Researcher: The target is a DUF5677 domain-containing protein from Alteromonadales.

Target sequence: MISEYLQIWNKFSAEKERFISASQNGEGRFWEATERDGFLLLLFVRINSLCDEFMFLVENRRLVSAPIVLRSILEAWLDFHCLLDDASYINDIIGSEAKELKKLYQSYSHNKNSPYFQHLNAEFCAEMLSKINEYSWGNNLNIYEKFKKYDLIDGKQSEGAYRAVYGRLCMDAHGNLSALKLNHLKDNGQAISIKEHSESYLKFLITTAARAGIQSFISLLEDKNYETDYYVTVRDSFV

Starting minibinder: NKFKKEVLKELSDFAEKYSDLDDDIARSQATVFYIAQLRKIGQKEVVAKLLFTPIDKFLKKLLEFIEEELKK

Predicted complex (target, then binder):
């Protein structure tokens, strides 16, 4: 079952890569037509690149890292669908980065002698911080609000996706006590570096990642009035 | 129009001042500012083009655009 899922994903991944390449080389020149389409392409590429990385991790038994990557897939998925729904969401994408840059440049100002900041041009960082503070930038929707709008399963809205899927993955990414015990302790209390997941949990991780990647392609094709029936069948093979 | 030209002038000055910055991460981070300001003045078409412009060519393309707009 796991091997069959990986084969289906690899076939899909090759097809979407050909589509991406063709779209950039002048065939179906709908990319770069608008800033919205440009951001959509970049988010789509991120989702599917991370899905490819996720499948590689699973195939090579890197099962501590795979859920962490899946969390990133879901975050990019939500940004992608927020943008599909509303082009003004670009303001929130840019604003989220501006918020992180502000934190970086503020920290630099307070810690100039840190070895972590010796590569930075001090005048540039001060001017960037000044520019960031001078302008009003958008904010992301709360991650919970995004999950209420965009369902990874069957297109239906589900509050359960936030708590059952994303919330669990956040515990893994943050290294909470429960995640430390779950991922790095055997039943006999021996500490381990590599965890084995149950077949059912691996199936959950793989189907969640694959459906997110394939659905993002379906949504992109639908936005541009391309046929999607084949890819709906591929998505639905991940139960 | 006056607001548009003020933003373009500010972008040109900032971009020229840091045109030889040899920190790839900092140069990439500056594109956030350039793109945000261009969007603020409604320049969505050039933003679409700049999104796919490599970092090494970004400032040249930006400054060429600003020069043409300020001539109008």
């Amino acid at each position: 079952m796991i091997s069959e899922y990986l084969q289906i994903w690899n076939k899909f991944s090759a097809e979407k890569e050909r589509f991406i390449s063709a779209s950039q080389n002048g065939e179906g020149r709908f990319w770069e037509a608008t800033e919205r389409d440009g951001f959509l392409l970049l988010l789509f590429v991120r989702i599917n690149s991370l899905c490819d990385e996720f499948m590689f991790l699973v195939e090579n038994r890197r099962l501590v890292s795979a859920p962490i990557v899946l969390r990133s897939i879901l975050e990019a998925w939500l940004d992608f669908h927020c943008l599909l729904d509303d082009a003004s969401y670009i303001n929130d994408i840019i604003g989220s980065e501006a918020k992180e840059l502000k934190k970086l440049y503020q920290s630099y100002s307070h810690n100039k002698n840190s070895p972590y900041f010796q590569h930075l041009n001090a005048e540039f960082c001060a001017e960037m911080l000044s520019k960031i503070n001078e302008y009003s930038w958008g904010n992301n929707l709360n991650i919970y609000e995004k999950f209420k709008k965009y369902d990874l399963i069957d297109g239906k809205q589900s509050e359960g996706a936030y708590r059952a899927v994303y919330g669990r993955l956040c515990m893994d990414a943050h290294g909470n006590l429960s995640a430390l015990k779950l991922n790095h302790l055997k039943d006999n209390g021996q500490a381990i570096s590599i965890k084995e997941h149950s077949e059912s949990y691996l199936k959950f991780l793989i189907t969640t990642a694959a459906r997110a990647g394939i659905q993002s392609f379906i949504s992109l094709l639908e936005d541009k009035n391309y046929e999607t029936d084949y890819y709906v069948t591929v998505r639905d093979s991940f139960v | 129009n006056k607001f548009k030209k003020e933003v373009l002038k500010e972008l040109s000055d900032f971009a020229e001042k840091y045109s030889d910055l040899d920190d790839d991460i900092a140069r990439s981070q500056a594109t956030v500012f350039y793109i945000a300001q261009l969007r603020k003045i409604g320049q969505k078409e050039v933003v679409a083009k700049l999104l796919f412009t490599p970092i090494d060519k970004f400032l040249k393309k930006l400054l060429e655009f600003i020069e043409e707009e300020l001539k109008k």

Modeller: Every structure and outcome here comes from computer prediction, with nothing measured at the bench.

Researcher: What happens with histidine in place of Gln29, in the binder's second helix?

Modeller: Gln29 rests against the target's Leu101 and hydrogen-bonds to its Tyr105. The mutation is predicted to be helpful, and this mutant becomes the current lead. Histidine keeps both interactions and also lays its ring against Tyr105. That added packing probably outweighs losses elsewhere: the binder's Phe14 and Phe33 leave target Met128, and its Gln37 loses a hydrogen bond to target Tyr135.

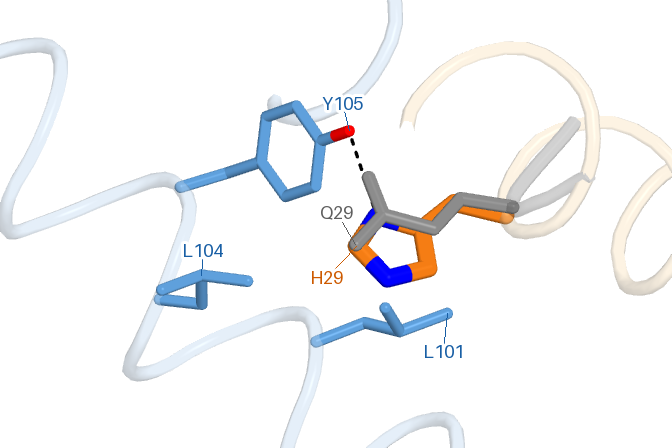
Histidine (orange) in place of Gln29 (gray), with target residues Leu101, Leu104 and Tyr105 in blue. In every panel, a dashed line is a polar contact in that particular model; the discussion ignores those that don't recur across predictions.

Researcher: And tyrosine in place of Asp23, in the loop before that helix?

Modeller: Asp23 only grazes the target's Leu120. The prediction is that this is harmful, so the current lead stands. Tyrosine reaches target His119 and Leu120, but the binder's Leu21 loses touch with target Asn121. The bulky ring may gain its contacts by displacing the loop.

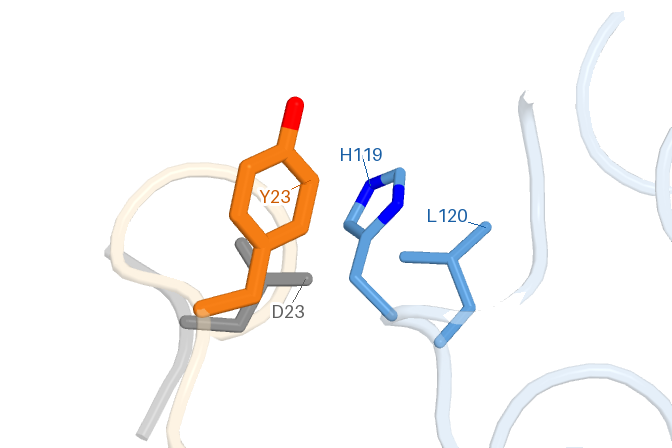
Tyrosine in place of Asp23, beside target His119 and Leu120.

Researcher: What about glutamate in place of Leu51, in the third helix?

Modeller: Leu51 covers a nonpolar patch formed by the target's Gly38, Phe39 and Leu42. Glutamate is predicted to be harmful. It still touches Phe39 but leaves Gly38 and Leu42, and brings its negative charge close to target Glu35. The binder's Arg39 also loses its hydrogen bond to target Asn91. Poorer coverage of the patch, compounded by repulsion, is the likely cause.

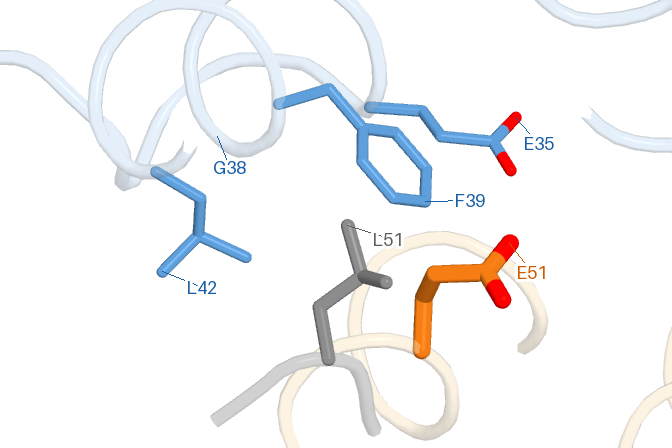
Glutamate in place of Leu51, with target Glu35, Gly38, Phe39 and Leu42.

Researcher: How does lysine in place of Arg39 fare, in the second helix?

Modeller: In the current lead, Arg39 forms a salt bridge with the target's Glu35, hydrogen-bonds to Asn91, and lies against Glu35, Ile90 and Ile94. Though the charge is unchanged, the mutation is predicted to be very harmful. Lysine retains the salt bridge, the hydrogen bond and the Ile94 contact, but no longer nestles against Glu35 or Ile90. Arginine's broad, flat tip seems to fill this site in a way that a small amino group cannot.

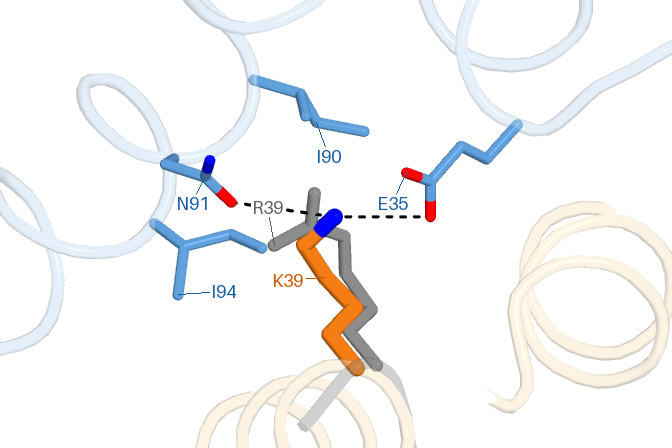
Lysine in place of Arg39, among target Glu35, Ile90, Asn91 and Ile94.

Researcher: Suppose the binder has lysine in place of Leu51.

Modeller: Leucine again starts out over the target's Gly38, Phe39 and Leu42. This mutation is predicted to be strongly harmful. Lysine touches only Gly38 and forms no salt bridge with nearby Glu35. With either charge disfavored, the position appears to depend on hydrophobic fit.

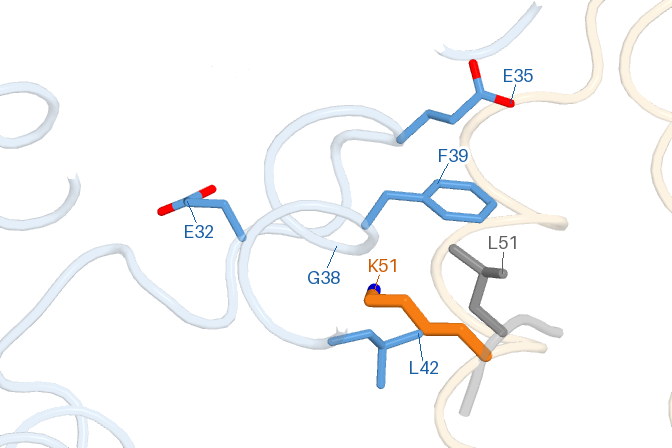
Lysine in place of Leu51, near target Glu35, Gly38, Phe39 and Leu42.

Researcher: What does glutamine in place of Val32 do?

Modeller: Val32, in the binder's second helix, sits against the target's Glu97, Leu101 and Trp137. Glutamine is predicted to be severely harmful. The mutant has no reliably placed binding pose, so its contacts cannot be interpreted. A longer, polar side chain may simply be a poor match for a spot that suits compact valine.

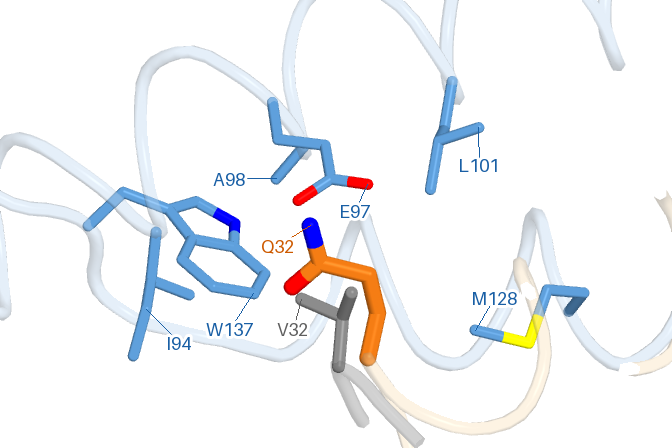
Glutamine in place of Val32, with target Glu97, Leu101 and Trp137.

Researcher: And aspartate in place of Glu10, in the first helix?

Modeller: Glu10 makes a salt bridge with the target's Lys131 and a hydrogen bond to Tyr135, while sitting near the like-charged Glu134. The change is predicted to be harmless, with no real gain, so the current lead keeps glutamate. The shorter aspartate holds the salt bridge and gives up both the hydrogen bond and the close approach to Glu134. Those effects may cancel.

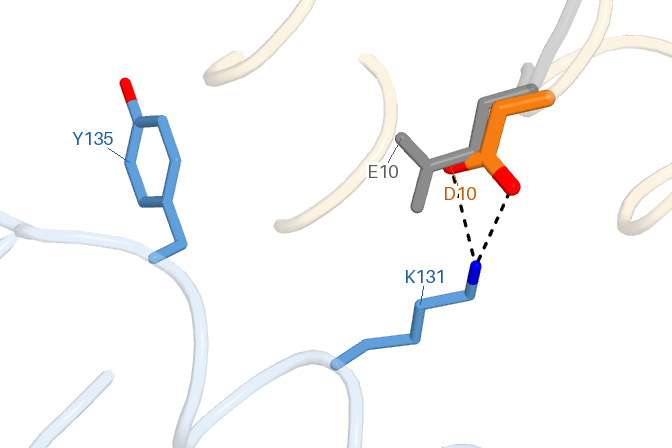
Aspartate in place of Glu10, next to target Lys131 and Tyr135.

Researcher: How about phenylalanine in place of Arg39?

Modeller: That arginine pairs with the target's Glu35, bonds to Asn91 and leans on Ile90 and Ile94. The predicted effect is very harmful. The ring touches Glu35, Ile90 and Asn91, but the salt bridge, hydrogen bond and Ile94 contact disappear. Taken with lysine, this suggests that the site needs arginine's shape and polar chemistry together.

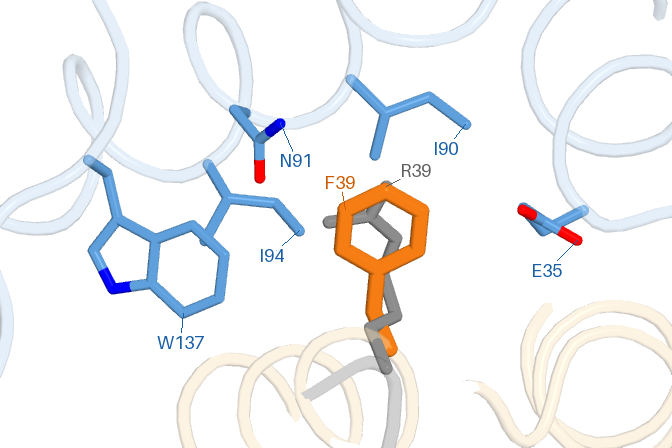
Phenylalanine in place of Arg39, among target Glu35, Ile90, Asn91 and Ile94.

Researcher: What comes of lysine in place of Tyr18, in the first helix?

Modeller: Tyr18 lies across the target's Glu123, Phe124 and Glu127, hydrogen-bonding to the Glu123 backbone and to Glu127. Despite those acidic neighbors, lysine is predicted to be highly harmful. No dependable pose emerges, so any explanation is tentative, but a flexible charged chain probably cannot replace the ring's broad packing surface.

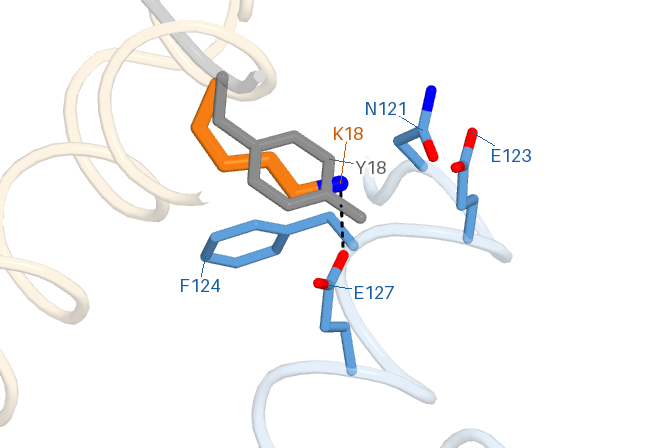
Lysine in place of Tyr18, with target Glu123, Phe124 and Glu127.

Researcher: And histidine in place of Phe52, in the third helix?

Modeller: Phe52 contacts the target's Gly38, Leu41 and Leu42. This mutation is predicted to be harmless but no improvement, and it is not carried forward. Histidine touches only Gly38. Its contacts with the leucines apparently matter little here, making this position more forgiving than the binder's neighboring Leu51.

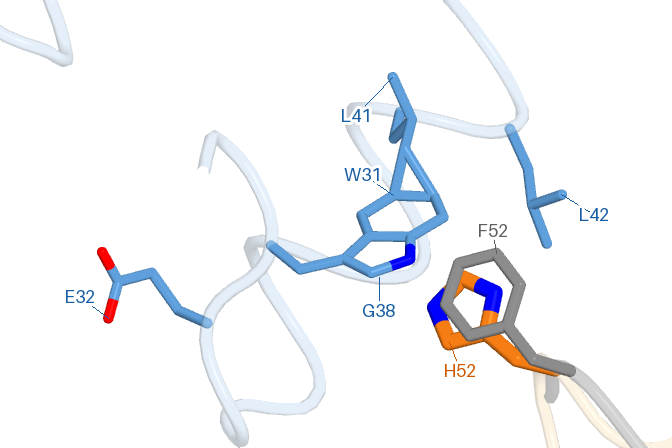
Histidine in place of Phe52, beside target Gly38, Leu41 and Leu42.

Researcher: What about tyrosine in place of Arg39?

Modeller: The starting point is again arginine's salt bridge to target Glu35, its hydrogen bond to Asn91 and its packing with Ile90 and Ile94. Tyrosine is predicted to be harmful, though less so than lysine or phenylalanine. It meets Glu35, Ile90 and Asn91 without either polar bond, which probably accounts for the loss. The contacts do not explain why it fares better than phenylalanine.

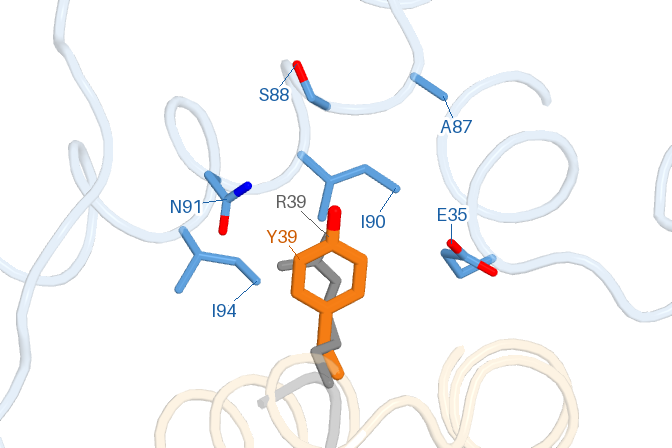
Tyrosine in place of Arg39, among target Glu35, Ile90, Asn91 and Ile94.

Researcher: How does leucine in place of Ala26 fare, early in the second helix?

Modeller: Ala26 touches just the target's Phe124. Leucine is predicted to be helpful, and this mutant, which also carries His29, becomes the current lead. The larger side chain keeps Phe124 and extends to target Tyr105 and Cys125. It likely fills a hydrophobic hollow that alanine leaves partly empty.

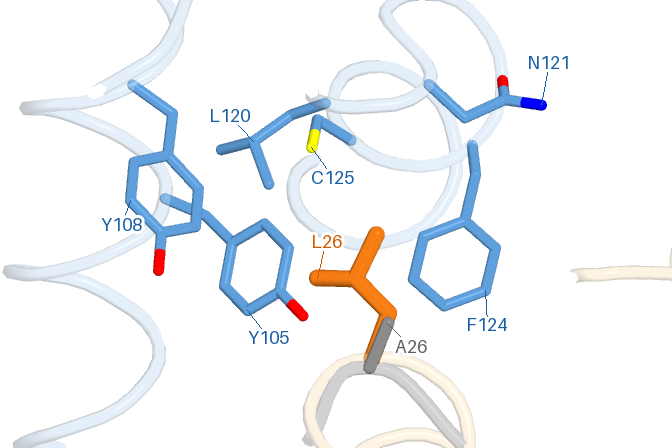
Leucine in place of Ala26, with target Tyr105, Phe124 and Cys125.

Researcher: And tyrosine in place of Val32?

Modeller: In the current lead, Val32 touches the target's Glu97 and Trp137. This mutation is predicted to be harmful and is set aside. Tyrosine keeps those contacts and adds Ile94, Ala98 and Leu101. Elsewhere, the binder's Phe33 regains target Met128, while its Phe52 loses target Glu32. The extra contacts do not explain the decline, but since glutamine is also disfavored, space here may be tight.

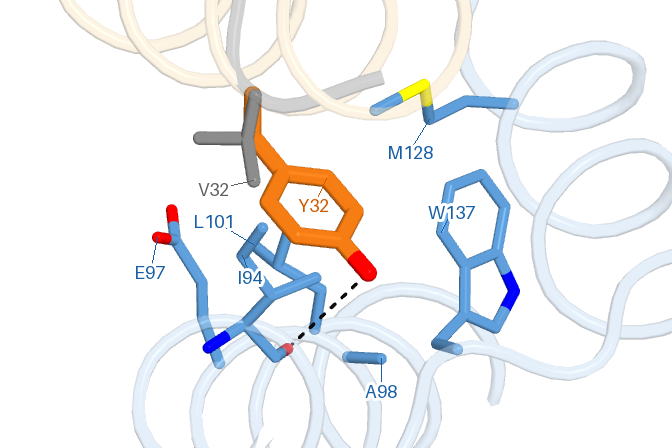
Tyrosine in place of Val32, among target Ile94, Glu97, Ala98, Leu101 and Trp137.

Researcher: What happens with tyrosine in place of Leu51?

Modeller: Leu51 still sits on the target's Gly38, Phe39 and Leu42. The prediction marks tyrosine as very harmful. It touches Phe39 and hydrogen-bonds to Glu35, but abandons Gly38 and Leu42. Farther away, the binder's Glu10 and Tyr18 lose hydrogen bonds to target Tyr135 and Glu123, hinting that the whole binder shifts. Every replacement here loses Leu42, so leucine's fit to the patch seems to be what counts.

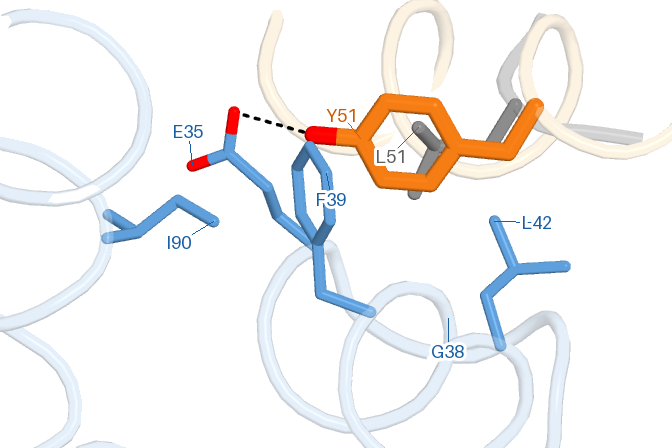
Tyrosine in place of Leu51, with target Glu35, Gly38, Phe39 and Leu42.

Researcher: And phenylalanine in place of Tyr18?

Modeller: Tyr18 has its ring against the target's Glu123, Phe124 and Glu127, with hydrogen bonds to both glutamates. The swap is predicted to be harmless, about level with the current lead, which keeps tyrosine. Phenylalanine loses the hydrogen bonds but preserves the packing, and the binder's Lys17 settles against Glu123. Set beside the lysine mutant, this suggests that the ring matters more than the hydroxyl.

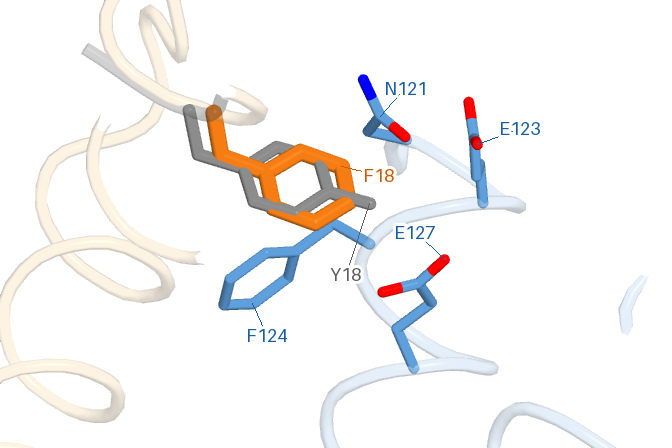
Phenylalanine in place of Tyr18, against target Glu123, Phe124 and Glu127.

Researcher: Which design comes out best overall?

Modeller: The one with histidine in place of Gln29 and leucine in place of Ala26. Its interface is confidently modelled, and it is predicted to be a large improvement on the start.

Final minibinder: NKFKKEVLKELSDFAEKYSDLDDDILRSHATVFYIAQLRKIGQKEVVAKLLFTPIDKFLKKLLEFIEEELKK

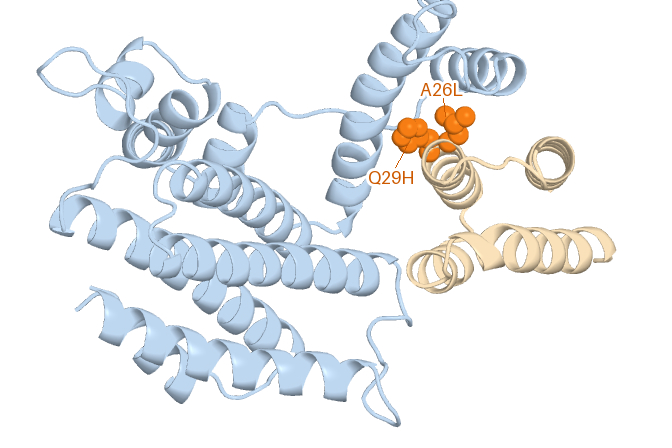
The final complex, with the target pale blue, the binder pale orange and the changed side chains, Leu26 and His29, as orange spheres.

Researcher: So what does this target want from a binder?

Modeller: The predictions favor close packing around the target's Tyr105 and Phe124: leucine at binder position 26, histidine at 29 for ring contact plus a hydrogen bond, and an aromatic ring at 18. They favor compact valine at 32 against target Trp137, arginine at 39 between target Glu35, Ile90 and Asn91, and leucine at 51 over target Gly38, Phe39 and Leu42. Binder position 10 accepts either acidic residue opposite target Lys131, and 52 tolerates histidine.

They argue against charge or a large ring at 51, longer side chains at 32, lysine at 18, tyrosine at loop position 23, and lysine or aromatics at 39. Added contacts or a nearby opposite charge are not enough when the side chain fits its site poorly.